The target is HupD, a hydrogenase expression/formation protein from Pseudomonadota: MAGLVPAIHAVPPRKAPDLWHGMDARIKSGHDGIRRPFILMDSQAMRIVVLGVGNILLSDEGIGVHAVNRLVELYDLPEEVEVIDGGTSGMDCLDQVSEADYLIIADCMRSKKEPGTITRLTDDQIPAFFKTRISPHQVGLSDMLGALNFHDMMPKNIVLYGVEPLSFDLSMEPTPIVGARLPELVELLAGELAEIGIAVAKKAA

The starting design is an 82-residue minibinder: SALEEQIRRTKTTIKMLKNQKKSLINLIKRNKRLLKAPGKSEEDKKRYREEIAFDTAQVGIIIVLIAQFKAILADLEAELAQ

The predicted pose of the binder on its target:
């Protein structure tokens, strides 16, 4: 008996990474073209969404929205790429994000790093990060992903680029430190598209 | 030209403000529906009311900002036409 008690408590990995991501929309998205067989054919374009989220009235909180708007200004993107300004929460774009093959997100992200730090999170890392977050006023991205997970509509692949903020003061402009990172953030978004195999070309002057 | 770039940035700013306004209005509508839904605790109802108030104030700010940037845009476009 005593020797087996630890085995009875031989326990189980925490379920947290799997709550809404690890097994998530890629595994459970039964509507990912299965009910429409010719969407599953190779002739159907991949669905790639680049989403910026944040509040542009609160300085650095808007950096993700600035990034996706700048991406569209600088690059010609093919039809399979949809770039979305998701506003404060992204909740208005659930249908567009739902069951995408790739979701690439730009947002601000407090991770106890120096302001301006850009952090890349993928798949299981994203729900683990949000599990420790307390953000009663900034519920944007977490609420959107939670709604997708609740409805079994998570994208197959998710990448989050988070920028560490310095300030959320009322301002239309990011702080100089965070704003200086915007060009790099835009290039990282374009680079993700290239890694997927999407041709990304800068617009002619 | 620097003037043409200012015009583009001003147009982009107006576009972002309009989308932010739409986003906030939709959040307000959703929270108003939640406030009317049966089975909500008093704590939940208080949170929905606070969120509605905060988002409504931001919509008011955005309305003013859009008007201001539209005026800036008109001045920049008049300057370019000279």
């Amino acid at each position: 008996m005593a020797g087996l008690v630890p085995a009875i408590h031989a326990v189980p990995p925490r379920k947290a990474p799997d709550l809404w991501h690890g097994m998530d929309a890629r595994i459970k998205s039964g509507h990912d073209g299965i009910r429409r067989p010719f969407i599953l054919m190779d002739s159907q374009a991949m669905r790639i969404v680049v989403l910026g989220v944040g509040n542009i009235l609160l300085s650095d909180e808007g950096i993700g929205v600035h990034a996706v708007n700048r991406l569209v200004e600088l690059y010609d993107l093919p039809e399979e790429v949809e770039v979305i300004d998701g506003g404060t929460s992204g909740m208005d774009c659930l249908d567009q994000v739902s069951e995408a093959d790739y979701l690439i997100i730009a947002d601000c992200m407090r991770s106890k790093k120096e302001p301006g730090t850009i952090t890349r999170l993928t798949d299981d890392q994203i729900p683990a990060f949000f599990k420790t977050r307390i953000s009663p006023h900034q519920v944007g991205l977490s609420d959107m992903l939670g709604a997708l997970n609740f409805h079994d509509m998570m994208p197959k692949n998710i990448v989050l680029y988070g920028v560490e903020p310095l300030s959320f003061d009322l301002s239309m402009e990011p702080t100089p430190i965070v704003g200086a990172r915007l060009p790099e953030l835009v290039e990282l978004l374009a680079g993700e598209l290239a890694e997927i195999g999407i041709a990304v070309a800068k617009k002619a002057a | 030209s620097a003037l043409e770039e200012q015009i583009r940035r001003t147009k982009t700013t107006i576009k972002m403000l309009k989308n932010q306004k739409k986003s906030l209005i939709n959040l307000i509508k959703r929270n108003k529906r939640l406030l009317k839904a049966p089975g909500k605790s008093e704590e939940d109802k208080k949170r929905y009311r606070e969120e509605i108030a905060f988002d409504t104030a931001q919509v008011g700010i955005i309305i003013v900002l859009i008007a201001q940037f539209k005026a800036i845009l008109a001045d920049l476009e008049a300057e370019l036409a000279q």

The site comprises HupD's loops at Gly54–Leu58, Gly86–Asp92 and Leu170–Met172, its strand residue Asp85, and its helical stretch Val65–Glu73. The binder's first helix supplies hydrogen bonds and packing, while its second lies against target Leu57 and Met172. Every structure and binding effect here is computed rather than measured.

What happens with p.Gln58Leu, in the binder's second helix?

Prediction: Predicted affinity rises. Leucine gives up glutamine's hydrogen bond to target Asn55 but still rests against target Leu57, a nonpolar neighbour that probably suits it better. Binder Gln20 also gains a hydrogen bond to the target's Ile56 backbone, and binder Arg30 a salt bridge to target Asp143. The mutation is carried forward.

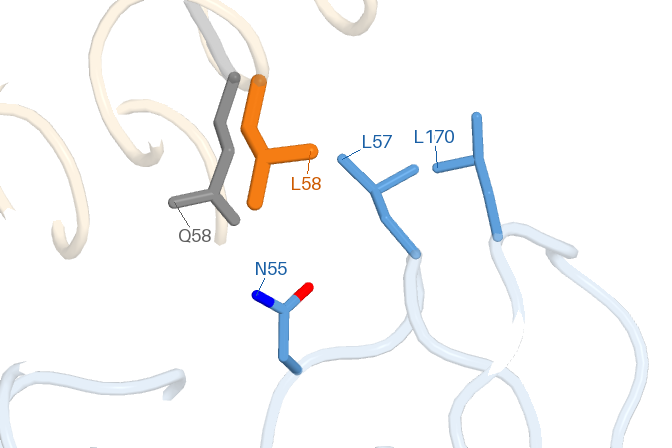
Binder p.Gln58Leu, with the old side chain gray, the new one orange, and target Asn55, Leu57 and Leu170 blue. The close-ups each come from a single predicted structure, whose polar contacts are dashed; the text counts only contacts that most of the models share.

How do p.Gln20Asn and p.Lys22Arg fare in the first helix?

Prediction: Modelled affinity stays about level. The shorter Asn20 hydrogen-bonds to target Asn55 instead of the Ile56 backbone. Arg22 forms a salt bridge with target Asp92, where lysine had no lasting partner, yet brings no evident benefit. Neither mutation is kept.

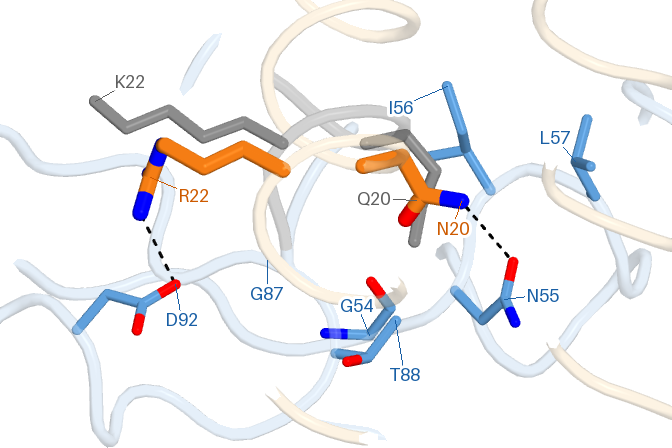
Binder p.Gln20Asn and p.Lys22Arg with target Asn55, Ile56 and Asp92.

What about p.Ser23Gln with p.Leu24Thr, further along that helix?

Prediction: This step brings a large predicted loss. Ser23 hydrogen-bonds to both the backbone and side chain of target Thr88, whereas glutamine bonds to the target backbone at Asp85 and Gly87. Thr24 also lacks leucine's contact with Thr88. Releasing that threonine may explain the loss, though either mutation could be responsible.

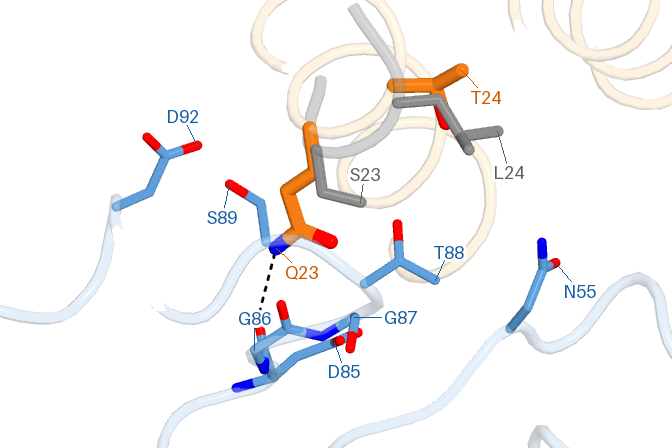
Binder p.Ser23Gln and p.Leu24Thr with target Asp85, Gly87, Thr88 and Ser89.

What does p.Ala37Met do in the binder's loop?

Prediction: Predicted binding is essentially unchanged. Neither side chain makes a consistent contact with HupD, so the extra nonpolar surface presumably goes unused. Alanine stays.

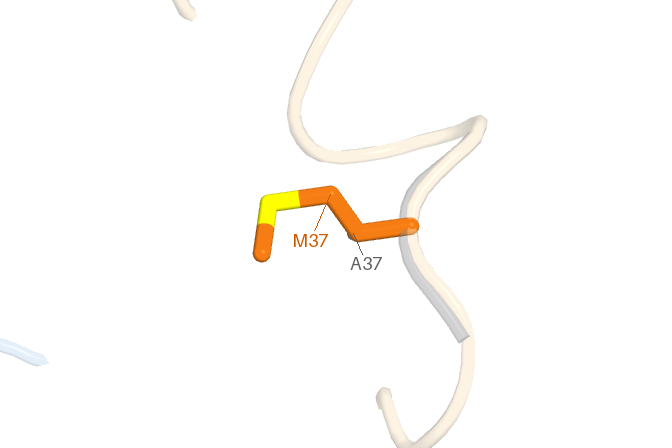
Binder p.Ala37Met, with no target residue near enough to draw.

How does the design respond to p.Leu24Phe in the first helix and p.Phe69Tyr in the second?

Prediction: It is about as likely to bind, by the model. Phe24 keeps leucine's contact with target Thr88 and reaches target Asn55, while Tyr69 only grazes target Met172, which phenylalanine sits against. The effects may cancel or both be small, and the pair is set aside.

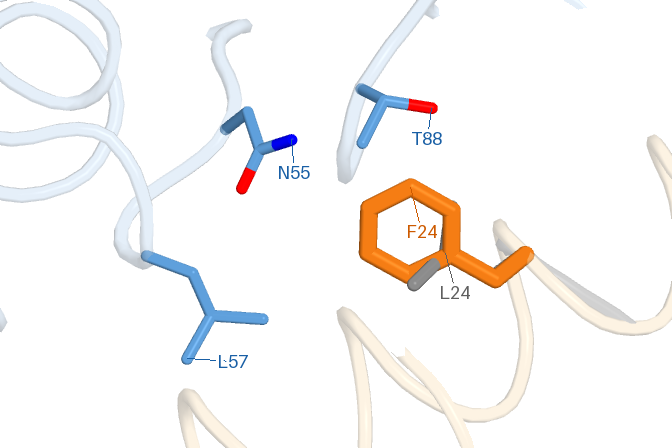
Binder p.Leu24Phe with target Asn55, Leu57 and Thr88, the old binder overlaid on the new pose.

What follows from p.Gln20His together with the loop mutation p.Ala37Met?

Prediction: Predicted affinity falls. His20 trades glutamine's bond to the target's Ile56 backbone for one to Asn55 and touches target Thr88, while binder Ser23 loses contact with target Gly87. Met37 has no partner and is neutral alone, so the likely cause is the histidine, perhaps because its rigid ring crowds these loops.

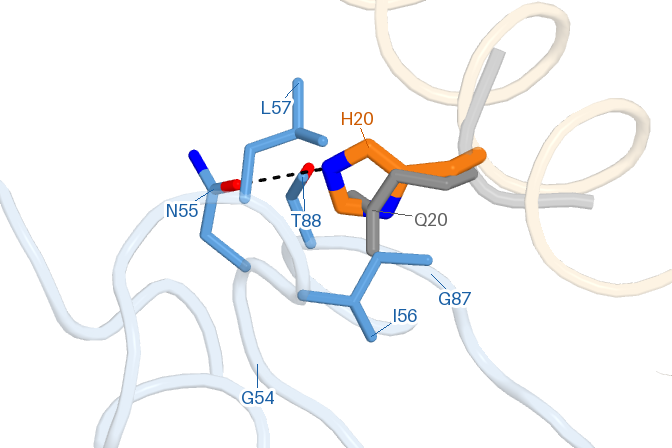
Binder p.Gln20His with target Asn55, Ile56, Gly87 and Thr88.

Where do p.Ser23Asn in the first helix and p.Glu51Ile in the second take us?

Prediction: The pair is predicted to weaken binding. Asn23 meets target Ser89 but lacks serine's hydrogen bonds to Thr88. Ile51 finds a new contact with target His137, yet binder Asn26 stops packing against target Asp92 and binder Arg30 loses its salt bridge. These losses plausibly outweigh the added packing.

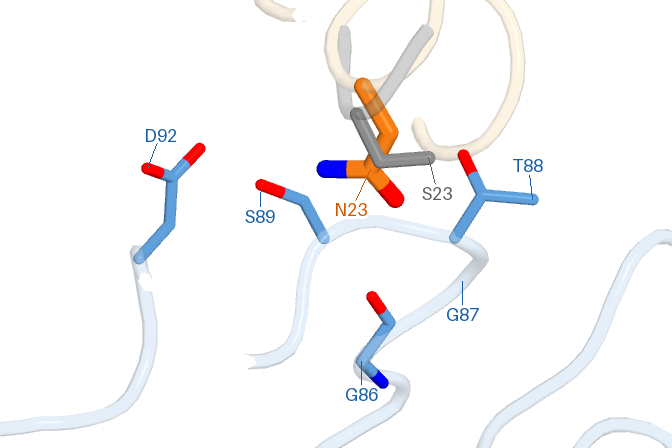
Binder p.Ser23Asn with target Gly87, Thr88, Ser89 and Asp92.

What does p.Gln20Asn do by itself?

Prediction: Computed affinity roughly matches that of the best design so far. The amide's hydrogen bond again moves from the target's Ile56 backbone to Asn55, and binder Leu17 settles against Ile56. It looks like an even exchange, and glutamine is retained at this step.

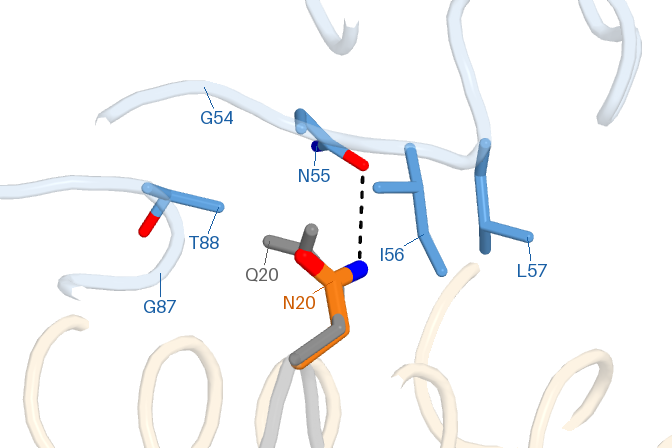
Binder p.Gln20Asn with target Gly54, Asn55 and Ile56.

And p.Asp44Glu with p.Phe69Met, both in the second helix?

Prediction: The model sees little difference in binding. Neither acid at binder position 44 engages HupD, and Met69 drops phenylalanine's contact with target Met172, suggesting that this contact contributes little. Neither mutation is adopted.

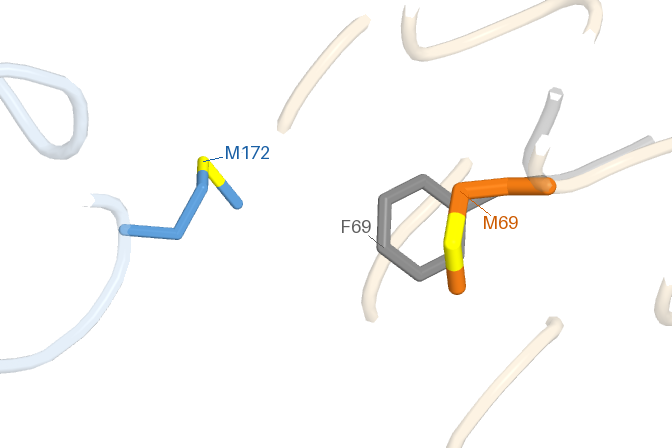
Binder p.Phe69Met with target Met172.

What if p.Glu5Leu, early in the first helix, accompanies p.Gln20Asn?

Prediction: The result is a predicted gain. Leu5 merely brushes target Glu73, and Glu5 has no stable contact, but binder Arg9 now forms a salt bridge with Glu73. Asn20 bonds to both target Asn55 and the Ile56 backbone. Since p.Gln20Asn alone is neutral, p.Glu5Leu makes the difference, by itself or in concert with it. Removing a negative charge near Glu73 may help the helix settle. Both mutations join Leu58 in the best design so far.

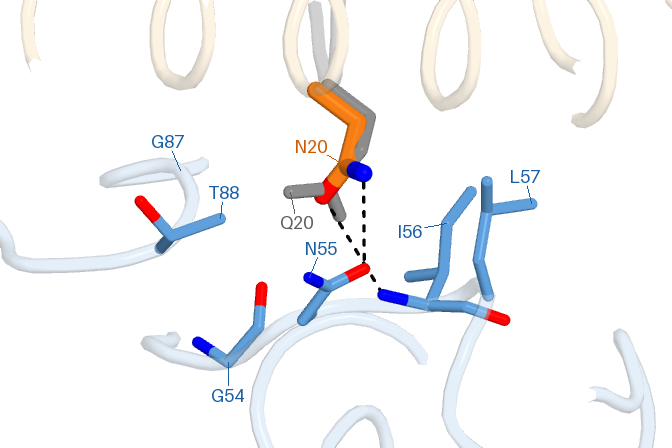
Binder p.Gln20Asn with target Asn55, Ile56, Leu57 and Thr88.

On this background, what does p.Ala37Met do?

Prediction: Predicted affinity holds about steady. The binder shifts on the target, but methionine, like alanine, finds no lasting partner and is not kept.

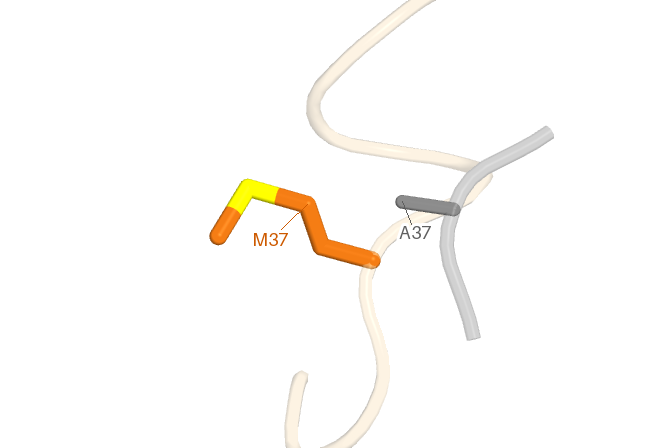
Binder p.Ala37Met, with no target residue within drawing range.

How do p.Arg9His and p.Ser23Gln fare in the first helix?

Prediction: The design is far less likely to bind, by the model. It cannot be placed reliably, so its new contacts are unknown. The mutations remove the arginine paired with target Glu73 and the serine bonded to target Thr88, and either loss could matter.

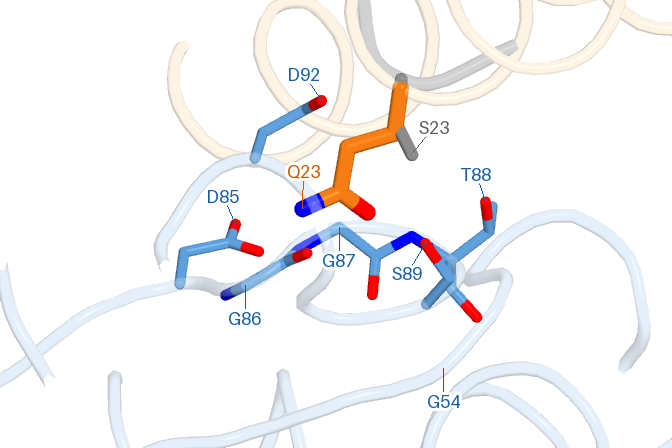
Binder p.Ser23Gln with target Asp85, Gly87 and Thr88, the variant overlaid on the earlier design's pose.

What comes of p.Asn19Ile and p.Asn26Leu in the same helix?

Prediction: Predicted affinity falls sharply. The asparagines hydrogen-bond to target Asp85 and Asp92 respectively, while their replacements hold on to nothing. The binder shifts, and its Ser23 loses a bond to target Thr88. Hydrocarbon side chains cannot donate hydrogen bonds, which probably makes them poor partners for this acidic patch, though their separate effects are unknown.

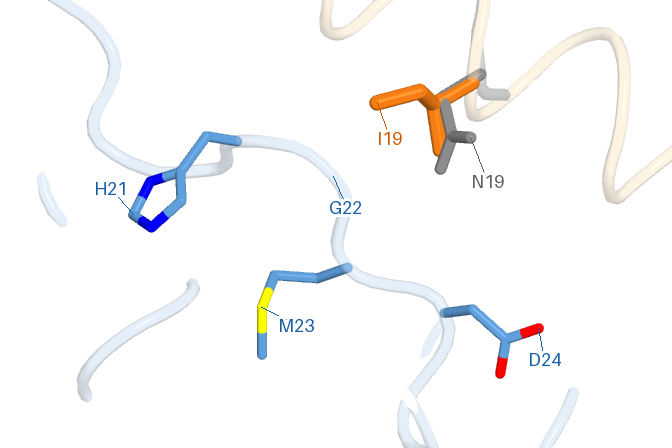
Binder p.Asn19Ile with target His21, Gly22, Met23 and Asp24, the old binder overlaid on the new pose.

What should we expect from p.Asp55Asn and p.Leu58Tyr in the second helix?

Prediction: Predicted affinity is much lower. The binder adopts a different pose, with Tyr58 leaving target Leu57 to touch Val139 and hydrogen-bond to Asp143. Binder position 55 has no regular partner before or after. Tyrosine may be too bulky for the original site, but the lost charge could also contribute.

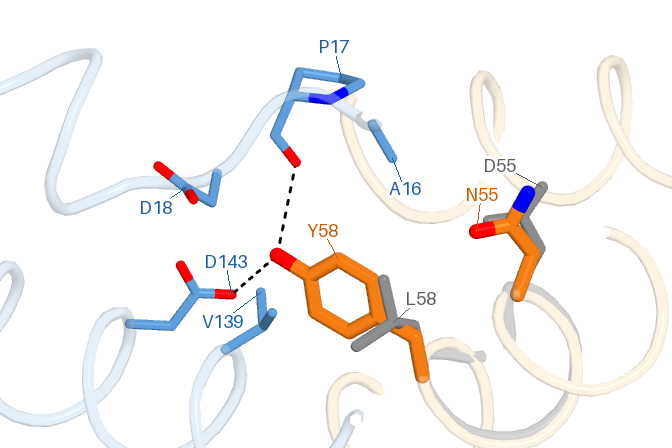
Binder p.Leu58Tyr and p.Asp55Asn with target Asp18, Val139 and Asp143, the old binder overlaid on the new pose.

What about p.Leu5Phe in the first helix with p.Ile62Lys in the second?

Prediction: This step is predicted to weaken binding greatly. No trustworthy arrangement of the complex emerges. In the best design so far, Leu5 only skims target Glu73, whereas Ile62 lies against target Leu57. Burying a lysine there could be costly, although a role for phenylalanine cannot be excluded.

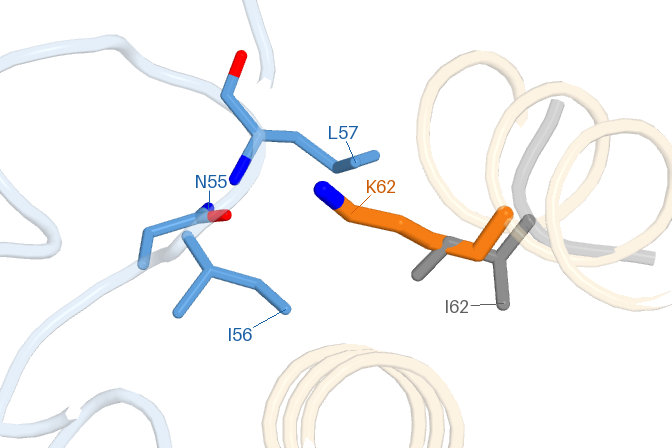
Binder p.Ile62Lys with target Asn55, Ile56 and Leu57, the variant overlaid on the earlier design's pose.

The best design overall carries p.Glu5Leu, p.Gln20Asn and p.Gln58Leu, with a confidently modelled interface and higher predicted affinity than the start: SALELQIRRTKTTIKMLKNNKKSLINLIKRNKRLLKAPGKSEEDKKRYREEIAFDTALVGIIIVLIAQFKAILADLEAELAQ

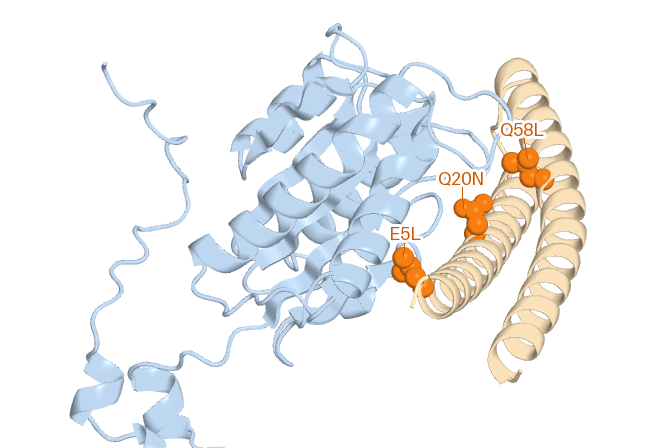
The final complex, with HupD pale blue, the binder pale orange, and side chains that differ from the start as orange spheres.

What, then, does HupD want from a binder? The predictions favor small polar side chains along the first helix: Asn19, Ser23 and Asn26, facing target Asp85, Thr88 and Asp92, plus either amide at binder position 20 beside target Asn55 and Ile56. They also favor leucine over glutamate at binder position 5, at least alongside Asn20, with binder Arg9 pairing with target Glu73. On the second helix, they favor aliphatic Leu58 and Ile62 against target Leu57, while binder position 69 and loop position 37 appear tolerant.

The changes to avoid, judging from paired mutations, are histidine at binder position 20, larger side chains at 23, nonpolar replacements at 19 and 26, and a bulky ring at 58 or a charge at 62.